A minibinder against an Acidobacteriota nuclease

The starting design is a 76-residue minibinder with three helices, set against a nuclease from an Acidobacteriota bacterium (the sequence may be just one domain). Nothing here is measured: all structures and effects are predicted.

Target sequence: MKVQFAALGTAVLLLLGATTSTLAHHSFTVEFDPDKCMDLTGTLTGIEWENPHAWLRMDVKDASGKVQPWRLEMITPNAMRRNGTTREHFENTIGKVMHARGCAARAGAFAIDGTNRGAAEYIKLADGAIRIVGQVVERNLTPEKLSFWGN

Starting binder: SDEERDAMRQIVFALLMQDFPEFAEDGADDEAEDRLLDEMLEQMMQLYENNPEGREEIIEQMRQKIEAMAAELEAQ

Co-folded model of the target and the binder:
């Protein structure tokens, strides 16, 4: 075991000091249903690159061929920067096919305007790279769910 | 290997967020969060170099390291 873990304890303590008072963890369980997570394939139509959350919009054809619009909540732009995900990656995908794994909103999945609302966990943009863009609420990250490793 | 590093960064980020939700938010100390991610990524890269076929093992080892770190801090 390397001594590096002693230094990690200090960094994690600083993070805990920043997050112990008002973490958004409670708002996820109120707004989104972890029992209604699904894979979506469709066309990216837009992004909202803002704080406190970014959003993506995609059109998904259902089995009848009807287009179902989705708006998916993502983490902050700064959080995505940490994993190397940029606004340009989304802009280069507008009008192209993308894939998303996300969970539907409890009370907004069938919005009156016809837009489905959810939270994205991870996506695959037109460049073929899979990116984590939200909290992965499916606790069991299995190799199958994470097998974007070089594939 | 830049593509492999990028993929591993996504995995480390997802694992960290499971036990440290602040990675999903703007934190008070972005530099500390960036440093922790980079250190975990380097450890994952080292495990991968030593066992390139062991993706499941490497992910589980990293998950357990992160969970143990979180549990240690909660005990304080």
């Amino acid at each position: 075991m390397k001594v590096q873990f002693a230094a990690l304890g200090t960094a994690v303590l600083l993070l805990l000091g920043a997050t112990t008072s008002t973490l958004a963890h409670h708002s996820f369980t109120v707004e989104f249903d972890p029992d209604k997570c699904m894979d979506l394939t469709g066309t990216l139509t837009g992004i909202e690159w803002e704080n406190p959350h970014a959003w993506l919009r995609m059109d998904v054809k259902d089995a009848s061929g009807k287009v179902q619009p989705w708006r998916l909540e993502m983490i902050t732009p700064n959080a995505m920067r940490r994993n190397g995900t940029t606004r340009e990656h989304f802009e280069n995908t507008i009008g192209k096919v993308m894939h998303a794994r996300g969970c539907a909103a409890r009370a907004g999945a069938f919005a009156i305007d016809g837009t489905n609302r959810g939270a994205a966990e991870y996506i695959k943009l037109a460049d073929g790279a899979i990116r984590i863009v939200g909290q992965v609420v499916e606790r069991n990250l299995t190799p199958e769910k994470l097998s974007f490793w070089g594939n | 290997s830049d593509e492999e590093r990028d993929a591993m960064r996504q995995i480390v980020f997802a694992l960290l967020m499971q036990d440290f939700p602040e990675f999903a938010e703007d934190g008070a100390d972005d530099e500390a969060e960036d440093r922790l991610l980079d250190e975990m990524l380097e450890q994952m890269m080292q495990l991968y170099e030593n066992n390139p076929e062991g993706r499941e093992e490497i992910i589980e080892q990293m998950r357990q390291k992160i969970e143990a770190m979180a549990a240690e801090l909660e005990a304080q």

From helix 1, the binder's Gln10 and Phe13 reach the target's Asn83 and Ile132. The following loop and helix 2 surround target Arg82, which forms salt bridges with binder Asp30, Glu33 and Asp34. All three helices touch target Trp149. Each design is compared with the template, the best design so far, beginning with this one.

Design 1. Carrying A24D, E33A and L37M, this design is predicted to match the template in binding. Binder Asp24 stays against target Ile75 and adds a hydrogen bond to target Gln135. Binder Ala33 gives up the salt bridge to target Arg82, which Met37 only grazes. Gains and losses may cancel, and the template stays.

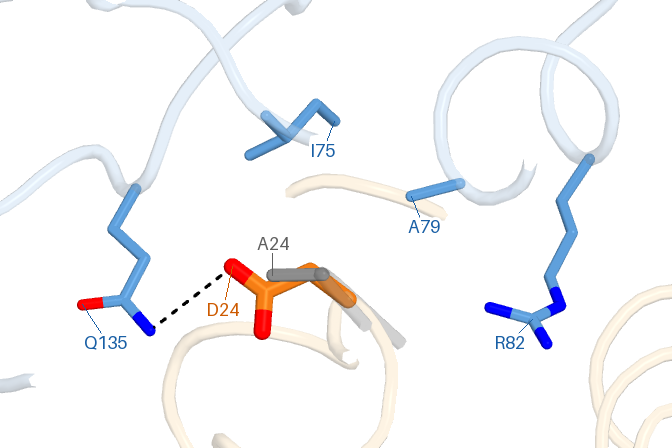
A24D near target Ile75, Arg82 and Gln135, with the old side chain gray, the new one orange and target residues blue. Throughout, dashed lines are the polar contacts of just the one model drawn; the description keeps to bonds found in a majority of the models.

Design 2. When F20S and Y48F are introduced, the modelled complex is much weaker. Binder residue 48 loses target Trp149 along with its hydroxyl, while Ser20 just brushes target Leu16. Phe20 has no lasting hold on the target, so its ring may instead support the binder's own loop.

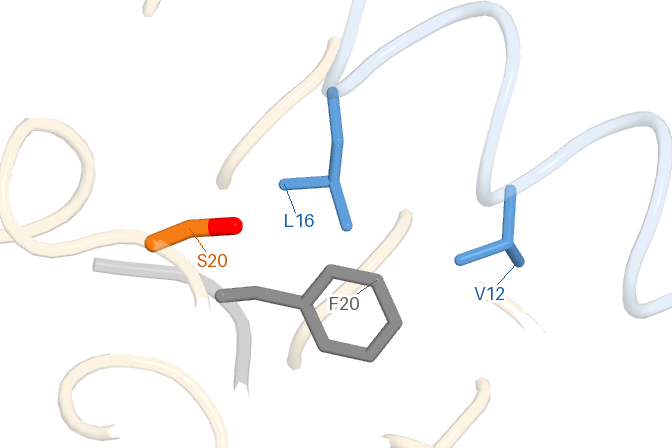
F20S with target Val12 and Leu16.

Design 3. Think of Q10A, F13K and I58F as a predicted downgrade to binding. Binder Ala10 cannot make glutamine's hydrogen bonds to target Asn83 and Ile132. Lys13 reaches the backbone of target Arg82 but gives up the ring's broad contact, including target Ile75 and Ile132. Binder Phe58 leaves target Trp149, and the binder repositions.

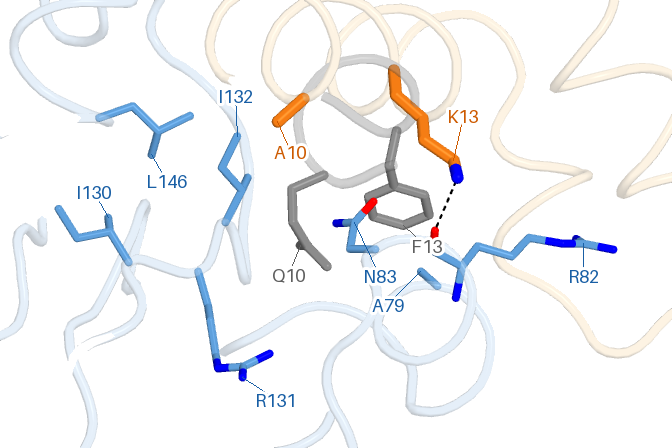
F13K and Q10A with target Arg82, Asn83 and Ile132.

Design 4. With F13R, D30E and I58L, the design is expected to underperform the template. Binder Arg13, like lysine, bonds to the backbone of target Arg82 but abandons the target's isoleucines, suggesting that a charged chain suits this patch poorly. Binder Glu30 loses the bonds to target Asn78 and Arg82, and Leu58 comes off target Trp149 as the binder moves.

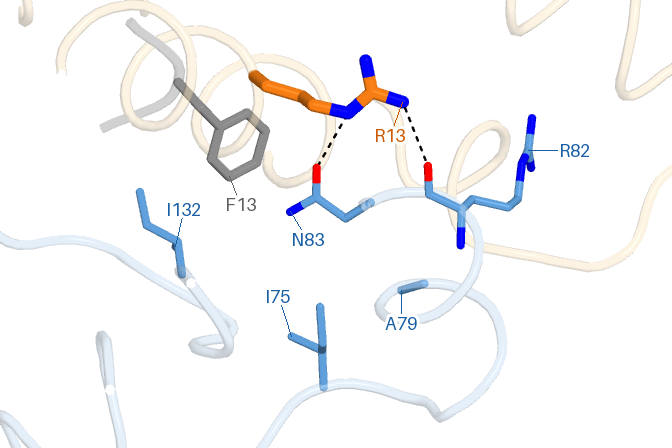
F13R with target Ile75, Arg82, Asn83 and Ile132.

Design 5. When E33K and M44F go in, the predicted complex is tighter. Binder Lys33 replaces a salt bridge with a like charge beside target Arg82, and Phe44 trades target Trp149 for a light touch on target Phe5. Neither explains the gain locally. The binder reseats, however, with its Arg9 bonding to the backbone of target Arg82 and its Asp29 to target Thr19, which may compensate. Both swaps enter the template.

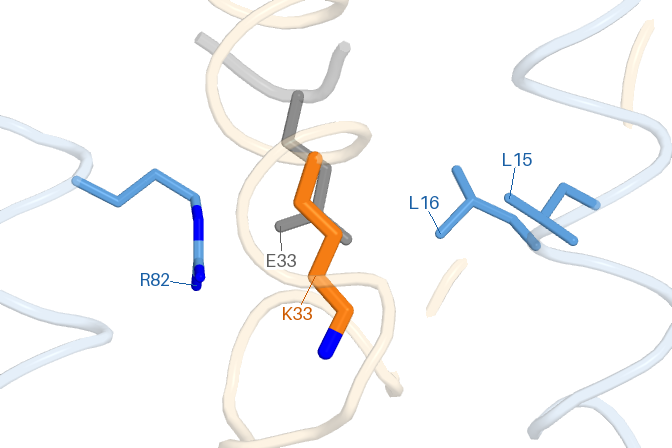
E33K with target Leu15, Leu16 and Arg82.

Design 6. The swaps F13I, E22F and E56I amount to a downgrade in predicted binding. Binder Ile13 keeps only target Asn83, hinting that hydrophobicity without the ring's reach is insufficient. Binder Phe22 exchanges a hydrogen bond to target Thr20 for contact with target Leu15, and Ile56 loses target Pro143. The binding position also changes.

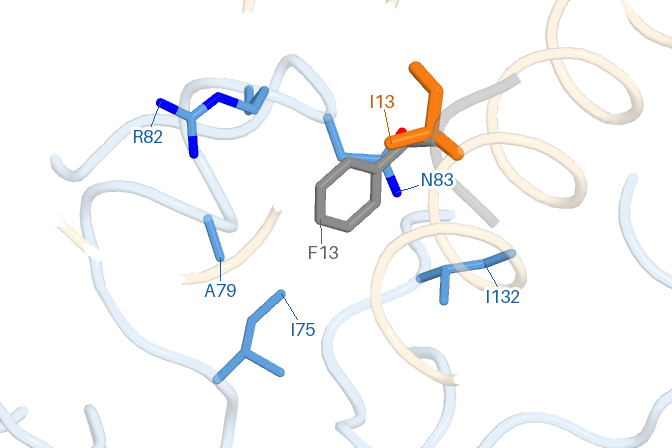
F13I with target Ile75, Arg82, Asn83 and Ile132.

Design 7. This design carries D26W, D30E and L47F, and is predicted to fall far short of the template. Binder Trp26 loses aspartate's hydrogen bond to target Thr76 and rests against target Asn51, while Phe47 keeps target Phe5 but loses Val3. Binder Glu30 retains its bonds despite the altered seating, so the other swaps look likelier culprits.

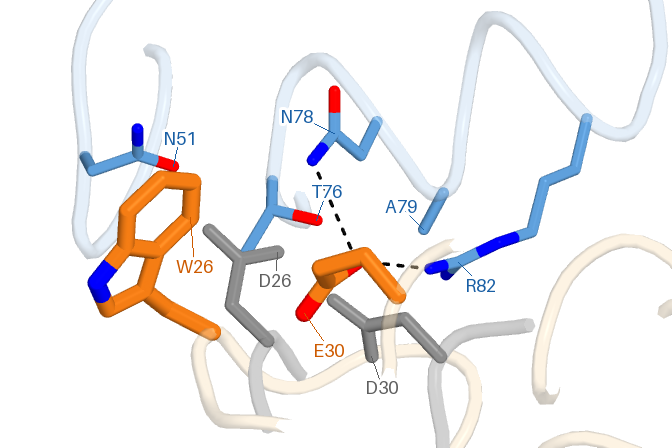
D26W and D30E with target Asn51, Thr76, Asn78 and Arg82.

Design 8. Introducing M62D and K65W makes the modelled complex much weaker. Both binder positions lie against target Phe5 in the template. Trp65 stays there, but Asp62 loses contact and the binder is displaced. A short carboxylate is probably a poor substitute for methionine beside an aromatic ring.

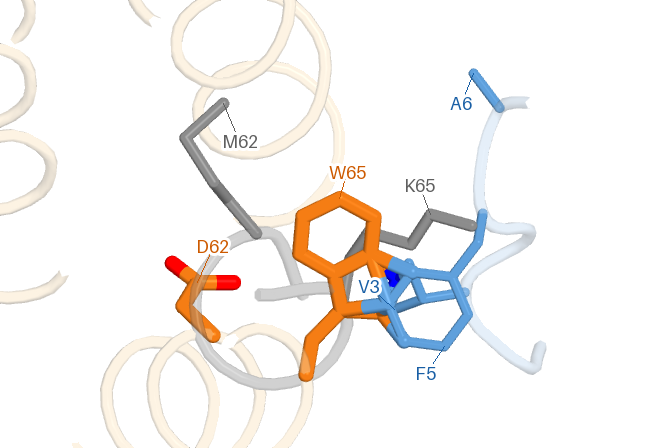
K65W and M62D with target Val3, Phe5 and Ala6.

Design 9. Think of Q10F, D34F and L36Y as a large predicted downgrade. No reliable placement emerges, so new contacts cannot be read. Phenylalanine can reproduce neither binder Gln10's hydrogen bonds nor Asp34's salt bridges to target Arg81 and Arg82, and both losses could matter. Binder Leu36 only skims target Leu16 in the template.

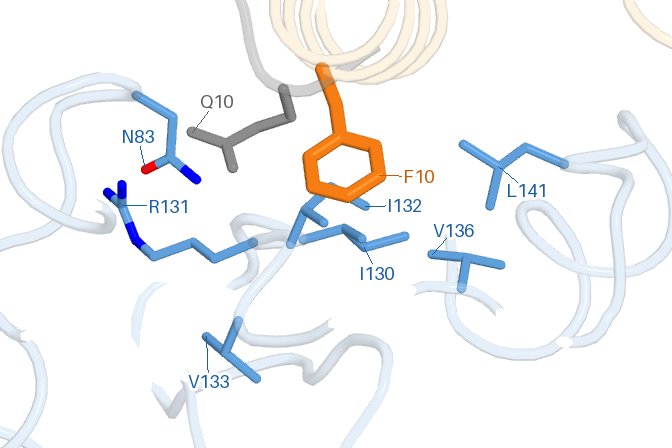
Q10F, laid onto the earlier design's pose, with target Asn83, Arg131 and Ile132.

Design 10. Carrying Q10H, D26A and Q61F, the design is expected to bind far less well than the template. Its position is again uncertain. Histidine is polar but may not match the geometry of binder Gln10's amide. Binder Ala26 has no side chain able to bond to target Thr76, and Phe61 adds bulk where glutamine meets target Val3.

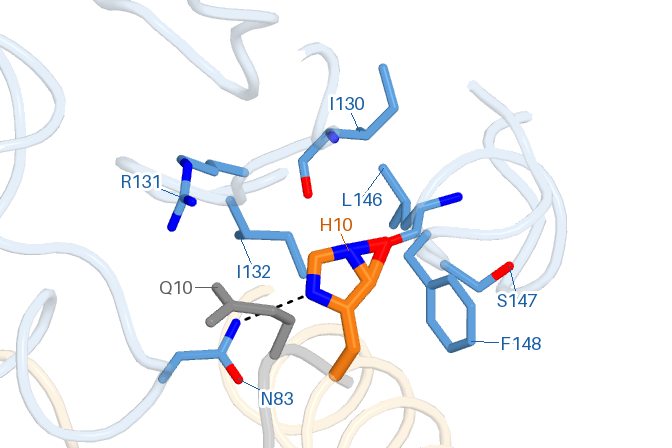
Q10H with target Asn83, Arg131 and Ile132.

Design 11. When A14L, L37V and Q61A are introduced, the predicted complex is tighter. Binder Leu14 keeps target Ile132 and extends to Val136, plausibly filling hydrophobic space that alanine leaves open. Binder Val37 stays against target Arg82. Ala61 meets target Phe5 as well as Val3, and binder Ile58 also gains Phe5, perhaps because a smaller neighbour allows a closer approach. No swap is isolated, and all three enter the template.

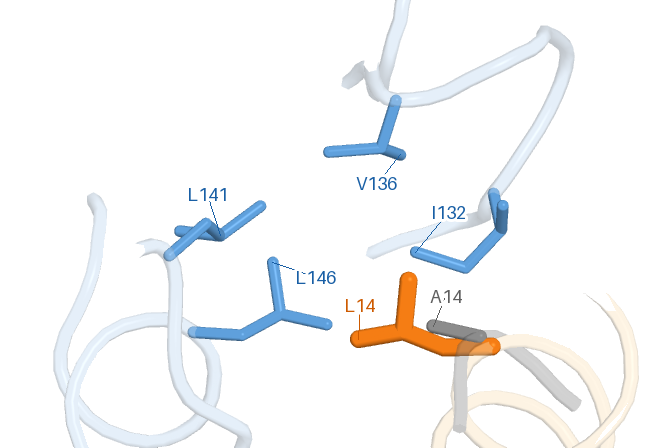
A14L with target Ile132, Val136 and Leu141.

Design 12. Together, F23D, I59L and A61T are a large downgrade to predicted binding. The binder cannot be placed with confidence. In the template, its Phe23 lies against target Arg82, Ile59 against target Pro143, and Ala61 against target Val3 and Phe5. Aspartate complements arginine's charge but cannot supply the ring's flat surface, which may matter more.

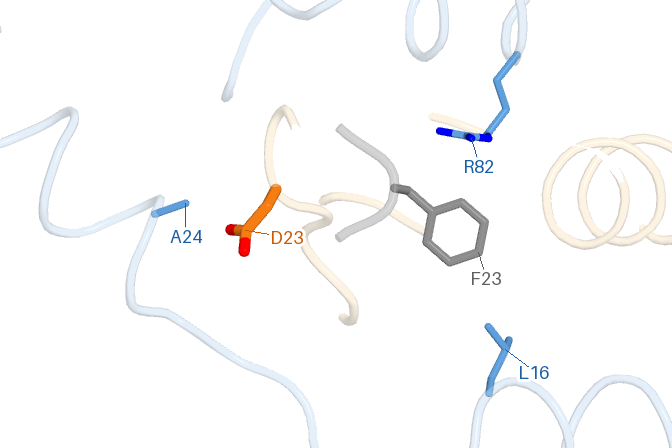
F23D, laid onto the earlier design's pose, with target Leu16, Ala24 and Arg82.

Design 13. With F23M and K65Q, the design is predicted to underperform the template by a wide margin. Binder Met23 only grazes target Arg82, and the backbone hydrogen bond there disappears. Binder Gln65 keeps target Leu8 and adds Phe5, so suspicion falls on the missing ring, which may hold the loop against the arginine.

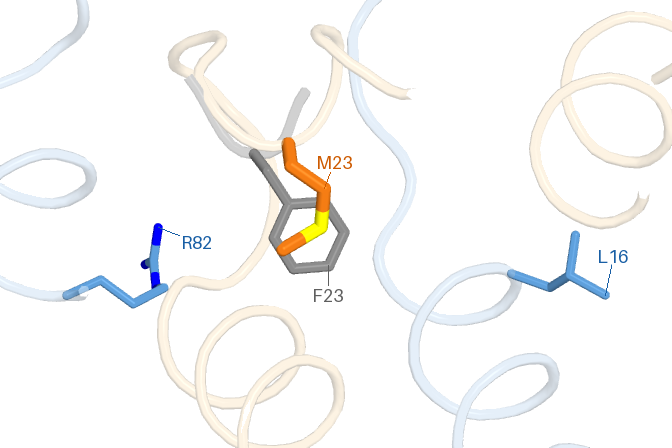
F23M with target Leu16 and Arg82.

Design 14. When K65R and E74H are introduced, the modelled complex is about as tight as before. Binder residue 65 remains long and positive, moving from target Leu8 to Phe5, and residue 74 makes no persistent contact in either form. The template is unchanged.

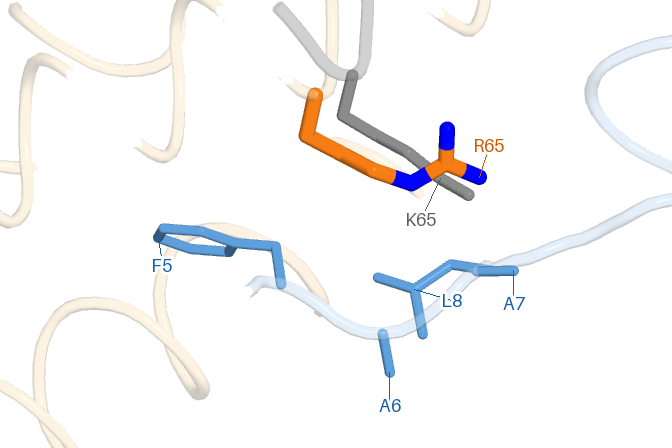
K65R with target Phe5 and Leu8.

Design 15. Think of A24G, I58F and A61S as a steep predicted downgrade. Binder Gly24 trades contact with target Ile75 for a backbone hydrogen bond to target Thr76. Binder Phe58 and Ser61 both lose target Val3 and Phe5 as the binder shifts. That patch seems to prefer the fit of isoleucine and alanine to added bulk or a hydroxyl.

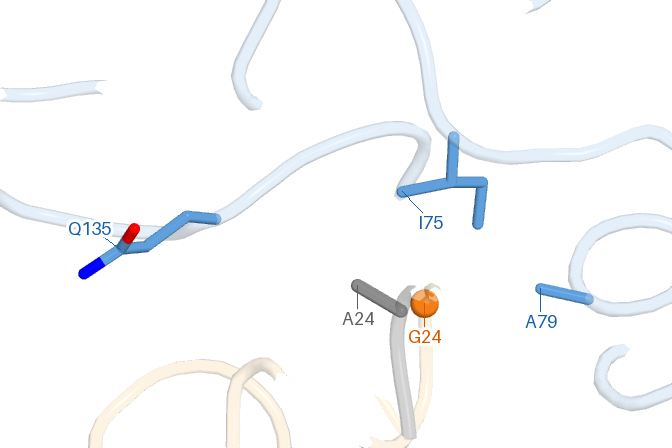
A24G with target Ile75, Ala79 and Gln135.

Design 16. This design carries P21A, R55A and M62P, and is expected to bind far worse than the template. No dependable arrangement is found. Binder Ala55 cannot make arginine's hydrogen bond to target Ser147. Pro62 replaces a contact with target Phe5 and probably disrupts helix 3, while losing binder Pro21, which just brushes target Gln135, may loosen the loop.

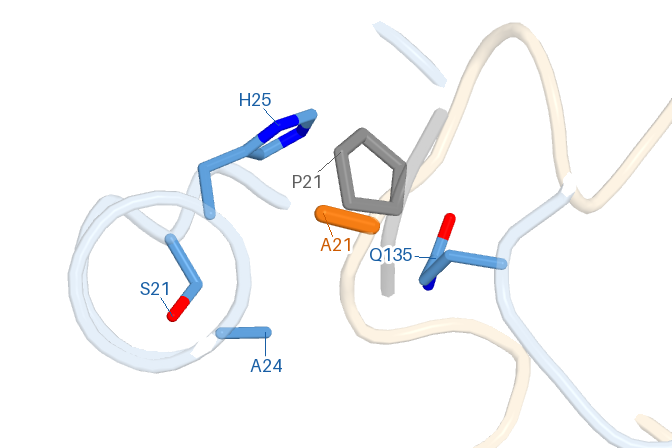
P21A with target Ser21, Ala24, His25 and Gln135.

Design 17. Introducing L15W and E25D makes the predicted complex much weaker. Binder residue 15 loses a faint contact with target Pro143, and residue 25 remains marginal near target Arg82. Elsewhere, binder Glu56 loses target Glu144, and Ile58 loses target Val3 and Phe5. The local changes do not explain so large a drop, though tryptophan might crowd the binder's helices.

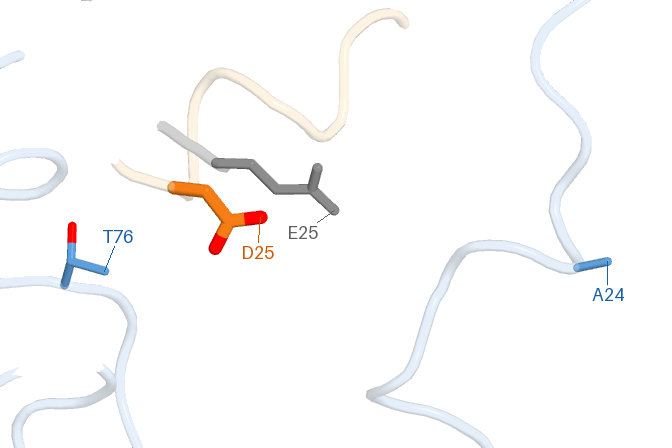
E25D with target Ala24 and Thr76.

The best overall is design 11, which differs from the start by A14L, E33K, L37V, M44F and Q61A. It is predicted to bind far better than the start, with a confidently modelled interface.

Final binder: SDEERDAMRQIVFLLLMQDFPEFAEDGADDEAKDRLVDEMLEQFMQLYENNPEGREEIIEAMRQKIEAMAAELEAQ

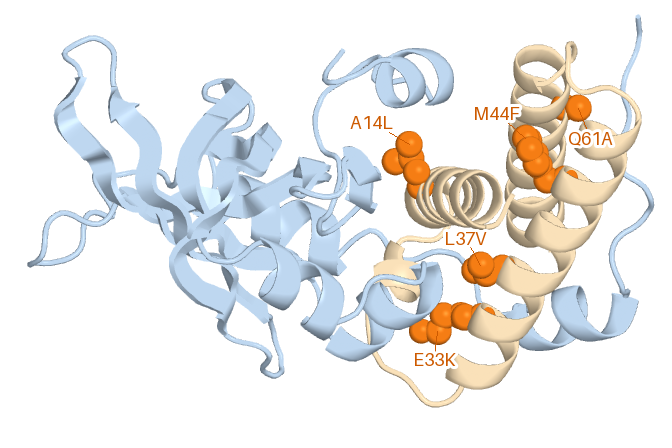
The whole final complex, with the target pale blue, the binder pale orange and side chains that differ from the start as orange spheres.

What does this target want? Since the swaps come in groups, each preference is an inference. On binder helix 1, the predictions favor glutamine at 10 to hydrogen-bond with target Asn83 and Ile132, phenylalanine at 13 to span target Ile75 to Ile132, and leucine at 14 to reach target Val136. Around target Arg82, they favor an aromatic ring at binder position 23 and acids at 30 and 34, with Asp26 bonding to target Thr76 nearby. Binder position 33 need not be acidic.

The target's Val3 and Phe5 appear to want close nonpolar contact, supplied by binder Phe44, Leu47, Ile58, Met62 and a small Ala61. The predictions count against designs that replace the binder's Gln10 or its rings at 13, 20 and 23, add bulk at 15, 26 or 58, or put a charge or proline at 62.